The target was the cyclic di-GMP phosphodiesterase response regulator RpfG from Clostridia, possibly a single domain of it: MSVAPEAAALLERLRNHSMTTYQHSCNVGNLASALAEGLGMQQDEVNVITLGGLLHDIGKVRVRTSILHKAARLTPAEWEVMRRHPDFGVQILATLEKFDIIEPLVAYHHERWDGKGYYGLEGNDIPLGARIIALADAFDAMTSSRAYQYSKNLQDGIQELATGAGKQFDPRLVELFFDIMPAVLKRNSRRAS

The starting binder was a nanobody: EVQLVESGGGLVQPGRSLTLSCAASGFTVSDNLMGWYRQAPGKQRELVAAIYGDETYYADSVKGRFTISRDNAKNSIYLQMNSLRPEDTALYYCAIIQLEVPTYDDDLDYNYWGQGTQVTVSS

Predicted starting complex, target first:
Amino acid sequence: MSVAPEAAALLERLRNHSMTTYQHSCNVGNLASALAEGLGMQQDEVNVITLGGLLHDIGKVRVRTSILHKAARLTPAEWEVMRRHPDFGVQILATLEKFDIIEPLVAYHHERWDGKGYYGLEGNDIPLGARIIALADAFDAMTSSRAYQYSKNLQDGIQELATGAGKQFDPRLVELFFDIMPAVLKRNSRRAS
Amino acid sequence: EVQLVESGGGLVQPGRSLTLSCAASGFTVSDNLMGWYRQAPGKQRELVAAIYGDETYYADSVKGRFTISRDNAKNSIYLQMNSLRPEDTALYYCAIIQLEVPTYDDDLDYNYWGQGTQVTVSS
């Protein structure tokens, strides 16, 4: 991992900007790693997917925290800034010249399997790593709310992924996620204990 | 048991140099992403320098003045700090940096940390 020092610096910058975004990014990296392992990917590709998950939201360092943490509905102008965070992330990574391999994962992590995402890429035109990260991102967002008990959040998350299969999410990745779910929960439980 | 022991801090005048050392036990420094962080009172923590294999990182505020290095035989890392400024005053920490950070836990610092060594730069 020749970029590990630079990645640590980017993650520290994200942490200093928004602790909640940093925590979310760490969760997504871990979930994306588990999905990549479940696909039987080689370790170097798992490392790329993991790094893509860790850095997928790095562009949010260019989004004001008043927008980023707003409890109310965003204005149209605020929303335009927020939806730029994949572009901001690619810009940040491009200045470092060592992150080419993860740039598409960051650019396209809001693409939808049905083509209704930010760039309109559809199905297999979306890079596999971006499809993995999109699924991990959505799952973490649904299960990390303080308003839910862990077991209820998990049940709701499972149902939302199942409903989204073939629409928002790659249906094959949703199926894989359900197959590896017990191992993922066990992994997180060992970390918590 | 993982331990990191920093040394080499002190009080120095602006323009002077210091070398910080971090002796590690319980793991191999050459196999890990290692770094130096600093934090002054009332300031955010900053990654100052990091090393992994042959790759290094330096914060813009220290580029050209600070050098991180590794001695595999002594299982140690160092921070050579030249042309010190009052703004470099901080508690400096050695760390093993964990890029696969914890999930679903409120503990946000799963890095392994030393206790730190104080660097004070004043006239």

The site was largely helical, running from target Met1 to Asn30, with additions such as Asn188. Target Ala4, Pro5, Ala8 and Ala9 formed a low, nonpolar patch, covered by binder Leu33, Leu47, Ala50, Tyr52, Tyr57, Ile97 and Leu99. Beside it, target Glu12, Arg15 and Asn16 faced the nanobody framework, while CDR3 reached toward target Met19 through Asn30. Numbering here is sequential along each chain and follows no antibody scheme.

However plausible they appear, all structures and binding outcomes described here were computed predictions, with no measurement behind them. Each mutant was made in the binder and compared with the parent sequence, the best design up to that point.

The first mutant changed Leu33 to Tyr in CDR1 and Tyr57 to His in CDR2. The leucine had rested on target Ala4 and Pro5, the tyrosine on Pro5 and Ala9. It ranked lower than the parent sequence and could not be placed reliably. Tyrosine may have crowded the patch, or histidine may have covered it less well.

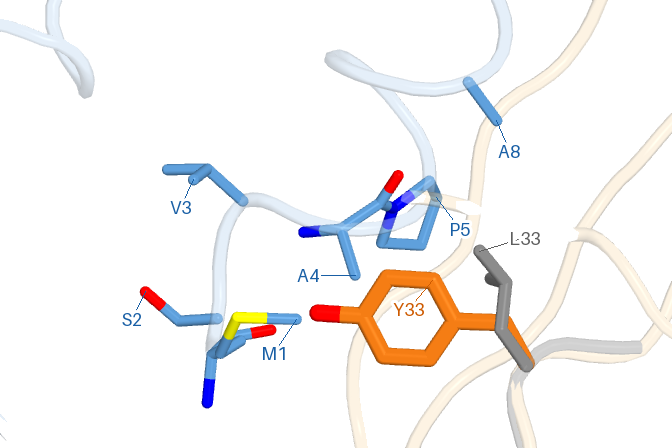
Leu33 to Tyr is overlaid on the parent pose near target Met1 through Pro5 and Ala8, with the old side chain gray, the new one orange and target residues blue. The close-ups each come from a single predicted structure, whose polar contacts are dashed; a bond that most other predictions lack is treated as absent in the text.

Next came two CDR2 mutations, Tyr52 to Val and Tyr57 to Leu. Between them, these rings had covered target Met1, Ala4, Pro5 and Ala9. The pair ranked lower, and its binding geometry was uncertain. Both replacements were hydrophobic, so the patch perhaps needed broad rings as well as nonpolar character.

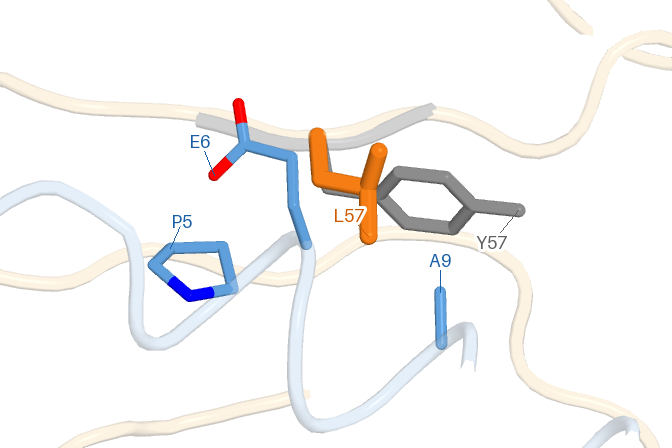
Tyr57 to Leu is overlaid on the parent pose beside target Pro5, Glu6 and Ala9.

Leu33 to Ile was then combined with Tyr57 to Asp, altering two residues that shared target Pro5. The result was a lower rank, with no dependable model of the complex. A carboxylate beside nonpolar residues and target Glu6 was a plausible cost, although isoleucine's different branching could also have mattered.

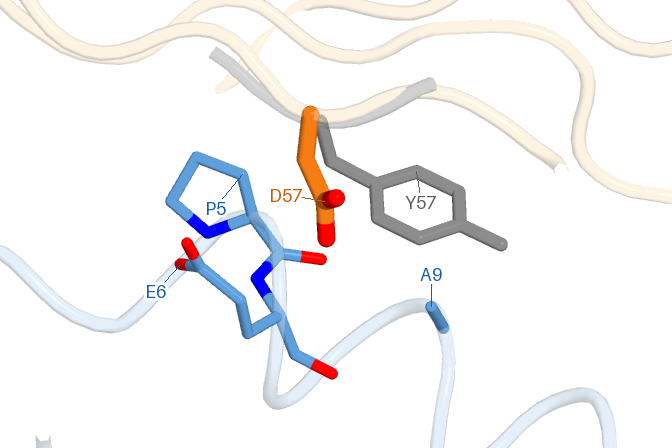
Tyr57 to Asp is superimposed on the parent pose near target Pro5, Glu6 and Ala9.

In CDR3, Leu99 to Tyr accompanied Asp109 to Asn. Leu99 had lain against target Ala4, Ala7 and Ala8, whereas Asp109 had no consistent partner. This mutant ranked lower. Its contacts could not be assigned, but the large ring may have fitted the alanine surface poorly.

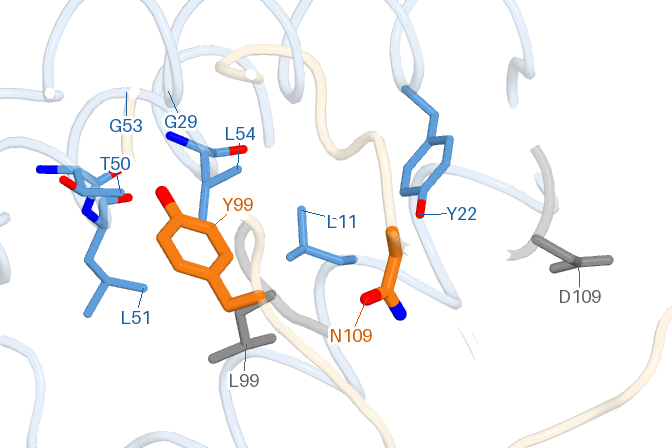
Leu99 to Tyr and Asp109 to Asn are overlaid on the parent pose, with target residues including Leu11, Tyr22 and Leu54.

Another mutant changed Glu55 to Asp in CDR2 and Val101 to Tyr in CDR3. Glu55 had touched target Ser2 and Pro5 and formed a salt bridge with Lys98. Val101 had met target Cys26 and made a backbone hydrogen bond to Asn30. The combination ranked higher and became the parent sequence. Asp55 kept the packing without the salt bridge, and Tyr101 found no stable contact. Elsewhere, binder Arg45 and Leu47 gained packing against target Arg15 and Glu12, respectively, while binder Thr103 lost target Asn30 and Asn188. Closer seating of the framework may have outweighed the losses, though neither mutation could be credited alone.

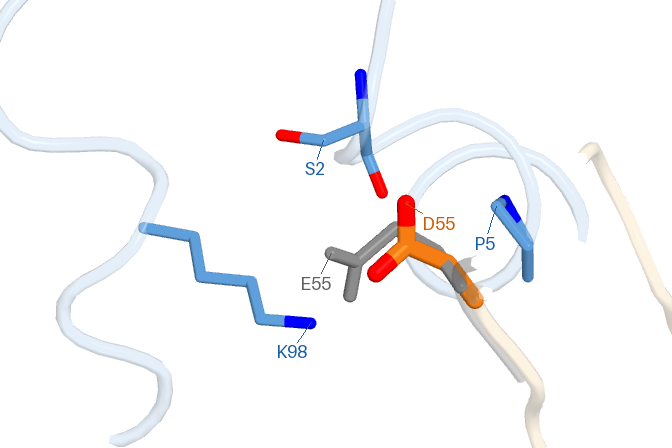
Glu55 to Asp is shown with target Ser2, Pro5 and Lys98.

On this background, Tyr57 to Trp was paired with Leu108 to Asp. Tyr57 had covered target Pro5 and Ala9, and Leu108, in CDR3, had touched target Met19 and Gln23. The mutant ranked far lower and yielded no trustworthy pose. The indole may have been too large for the space at position 57, but this comparison could not separate the two mutations.

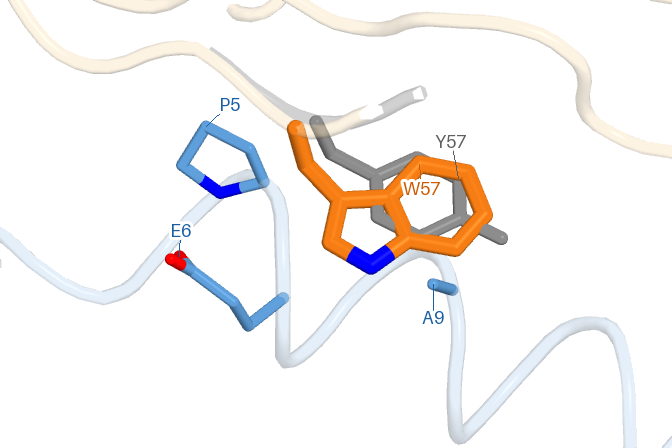
Tyr57 to Trp appears beside target Pro5, Glu6 and Ala9.

Leu99 to Gln and Pro102 to Gln followed, both in CDR3. The leucine had contacted target Ala4 and Ala8, while the proline had only grazed Asn30 and Asn188. A far lower rank resulted, with the interface left undefined. An amide would probably have found few hydrogen-bond partners among the alanines, and removing proline may have loosened the loop.

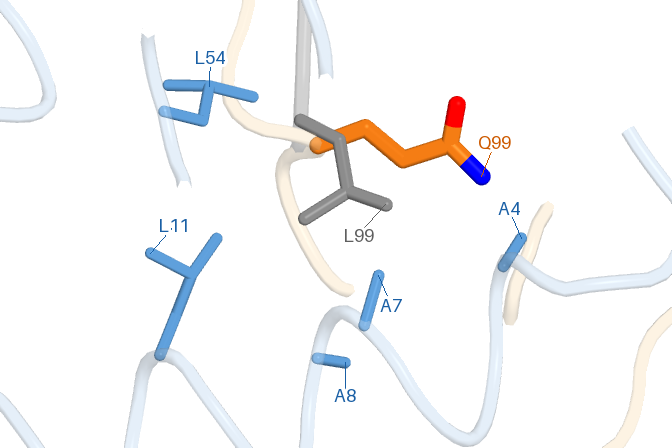
Leu99 to Gln is overlaid on the parent pose among target Ala4, Ala7, Ala8, Leu11 and Leu54.

Glu100 to Gly was then made together with Leu108 to Asp. Within CDR3, Glu100 had brushed target Asn47, and Leu108 had leaned on target Met19 and Gln23. This mutant ranked far higher, and both mutations were carried forward. Asp108 formed a salt bridge with target Arg15 while retaining Met19, and Gly100 lightly touched target Cys26, Asn30 and Leu54. The charge pair likely helped, and glycine may have let the loop settle. Asp108 was thus acceptable in this setting, which cast suspicion on Trp57 in its earlier pairing.

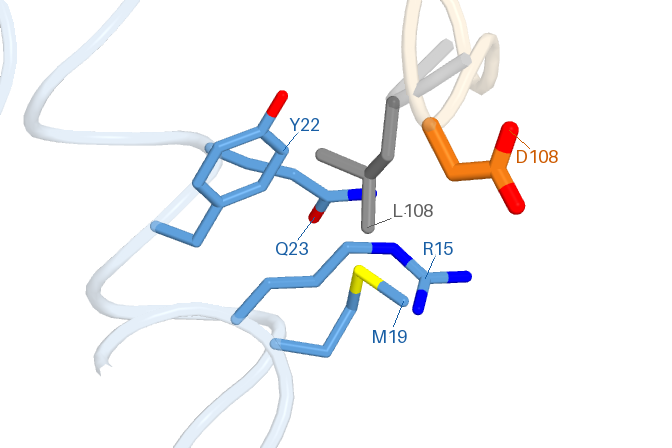
Leu108 to Asp is shown with target Arg15, Met19, Tyr22 and Gln23.

The next mutations were Tyr57 to Val and Tyr104 to Leu. In the new parent sequence, Tyr57 contacted target Pro5, Glu6 and Ala9, and Tyr104 of CDR3 hydrogen-bonded to target Asp140. Together they ranked far lower. Val57 still reached target Pro5 and Ala9, but Leu104 had no lasting contact and the binder shifted. Binder Tyr37 and Gln44 lost target Glu12 and Asn16, and binder Asp55 approached the like charge of target Glu6. New backbone hydrogen bonds from binder Arg45 and Leu47 to target Arg15 and Glu12 apparently did not compensate.

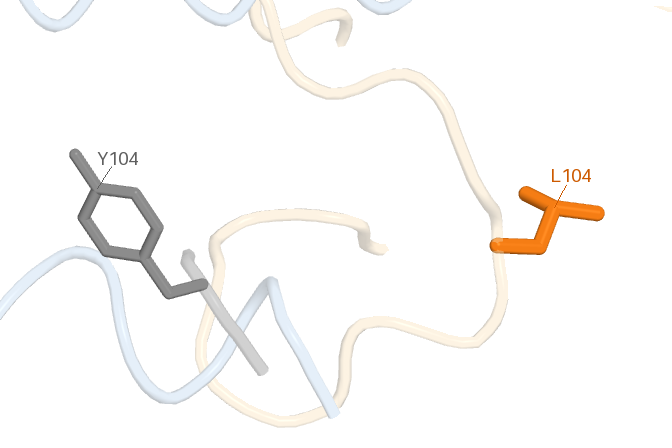
Tyr104 to Leu is shown with the parent binder overlaid on the new pose and no target residue near enough to draw.

Asp31 to Phe in CDR1 and Tyr110 to Ala in CDR3 altered two residues without persistent target contacts. The mutant ranked higher and took over as the parent sequence. Neither new side chain engaged the target consistently, so the contacts left the gain unexplained.

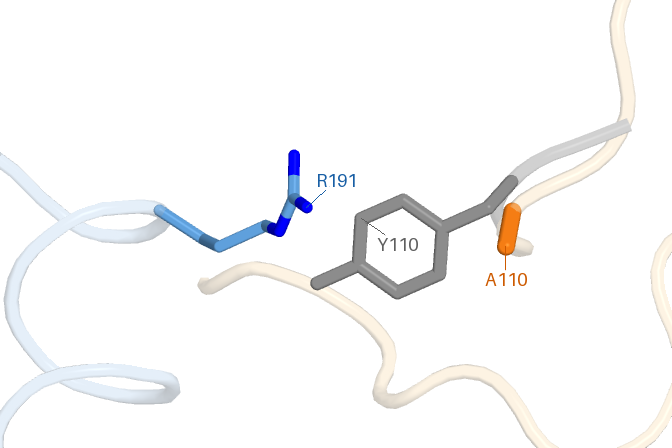
Tyr110 to Ala is shown with target Arg191.

Tyr57 to Glu was next joined by Pro102 to Ser. The tyrosine had sat on target Pro5 and Ala9, and the proline by now rested against target Asn30. This pair ranked far lower, and no reliable arrangement emerged. Charge on the nonpolar patch and a more flexible CDR3 were both possible causes.

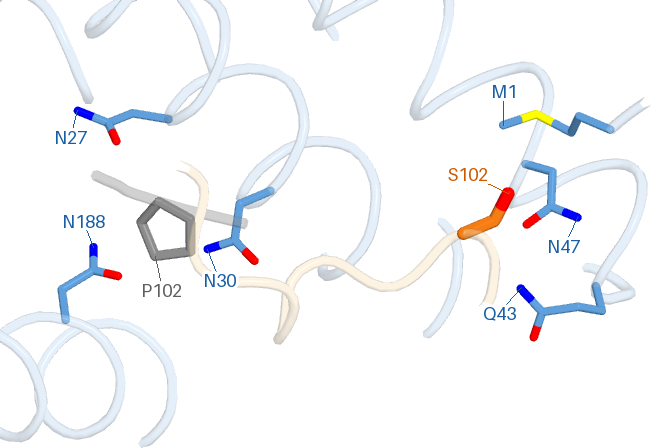
Pro102 to Ser is overlaid on the parent pose, with target residues including Asn27, Asn30 and Asn188.

Leu33 to Val and Pro102 to Phe replaced the leucine over target Ala4 and Pro5 and the proline against target Asn30. The rank was lower than that of the parent sequence. Phe102 still met target Asn30, but Val33 only skimmed target Ala4, suggesting that valine was too short to cover the patch.

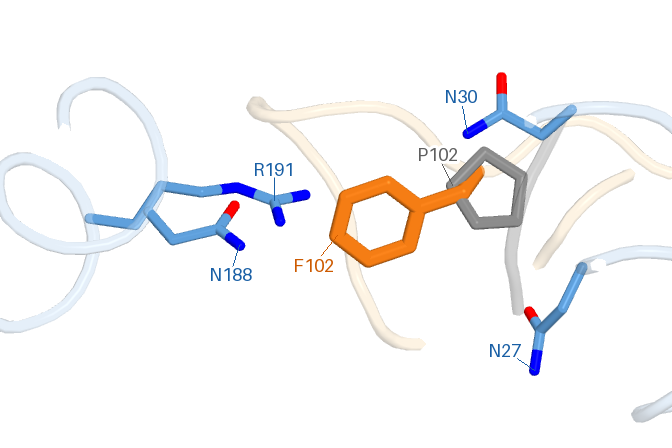
Pro102 to Phe appears with target Asn27, Asn30, Asn188 and Arg191.

Asp55 to Lys was combined with Tyr104 to Asp. Asp55 had lain against target Ser2 and Pro5, while Tyr104 no longer had a regular partner. The mutant ranked far lower, and its position on the target was unresolved. Lys55 might have been repelled by target Lys98, or the added charge might have disturbed CDR3.

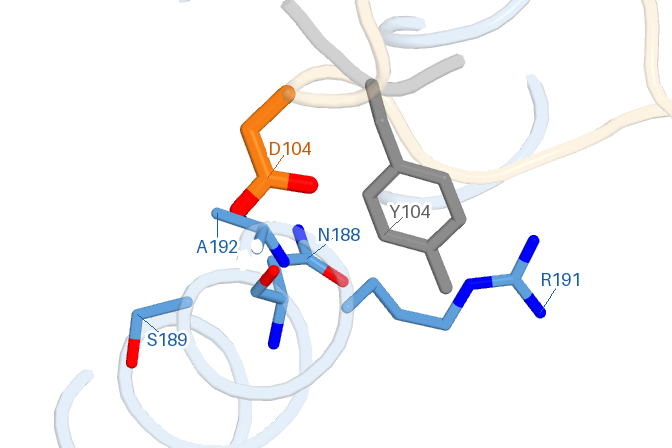
Tyr104 to Asp is shown with target Asn188, Ser189, Arg191 and Ala192.

Thr56 to Ser in CDR2 came with Tyr101 to Arg in CDR3. The threonine had made glancing contact with target Pro5 and Glu6, the tyrosine with Cys26 and Asn30. This mutant ranked about level with the parent sequence, which was retained. Ser56 kept the same light contacts and Arg101 just reached target Cys26, so neither position seemed to bear much of the interface.

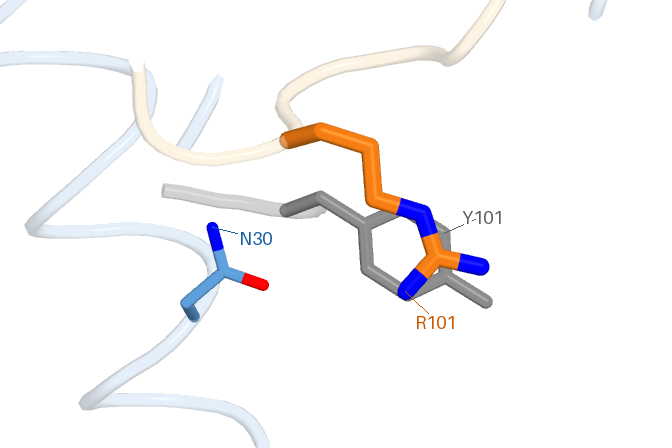
Tyr101 to Arg is shown near target Asn30.

Tyr57 to Arg was paired with Tyr101 to Trp, replacing the ring on target Pro5 and Ala9 and the one grazing target Cys26 and Asn30. It ranked far lower, without a credible pose. Since position 101 had tolerated a very different residue, arginine on the nonpolar patch was the likelier cause.

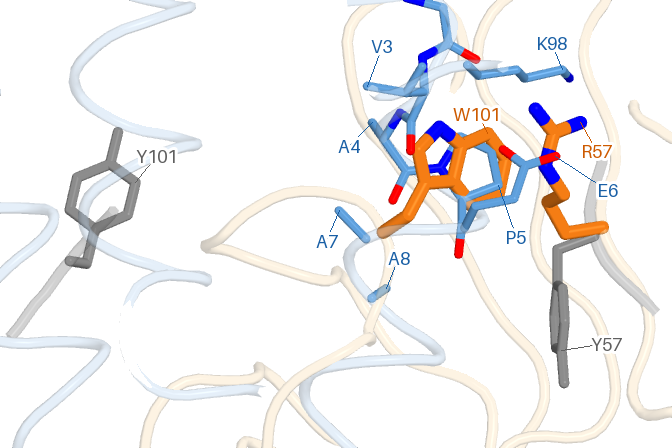
Tyr101 to Trp and Tyr57 to Arg are overlaid on the parent pose with target Ser2 through Ala8 and Lys98.

The best design overall carried Asp31 to Phe, Glu55 to Asp, Glu100 to Gly, Val101 to Tyr, Leu108 to Asp and Tyr110 to Ala. It ranked far higher than the start, and its interface was predicted with confidence.

Its sequence was: EVQLVESGGGLVQPGRSLTLSCAASGFTVSFNLMGWYRQAPGKQRELVAAIYGDDTYYADSVKGRFTISRDNAKNSIYLQMNSLRPEDTALYYCAIIQLGYPTYDDDDDANYWGQGTQVTVSS

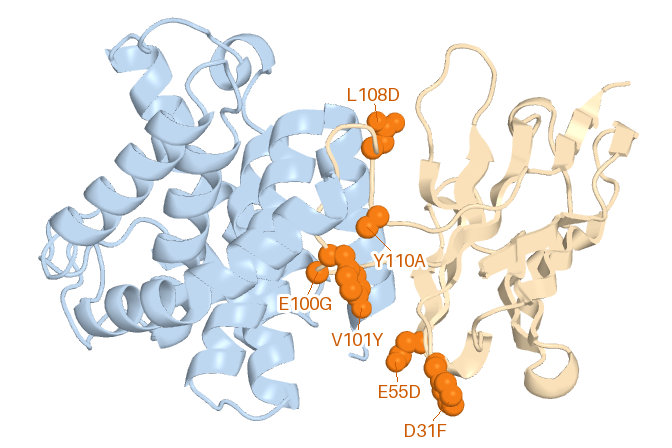
The whole final complex is shown with the target pale blue, the binder pale orange and side chains that differ from the start as orange spheres.

The predictions favored close nonpolar cover of target Ala4, Pro5, Ala8 and Ala9, with leucines at binder positions 33 and 99 and tyrosines at 52 and 57. Every mutant that altered one of these ranked lower, although each carried two mutations. On the adjoining polar surface, the favored design set binder Tyr37 and Arg45 against target Glu12, binder Gln44 against target Asn16, and a short acid at binder position 108 against target Arg15. The predictions also preferred Asp55, Gly100, Pro102 and Tyr104 in the binder, while allowing some freedom at 101. They argued against charged, smaller or bulkier replacements over the alanine and proline patch and, more tentatively, against a positive charge at binder position 55.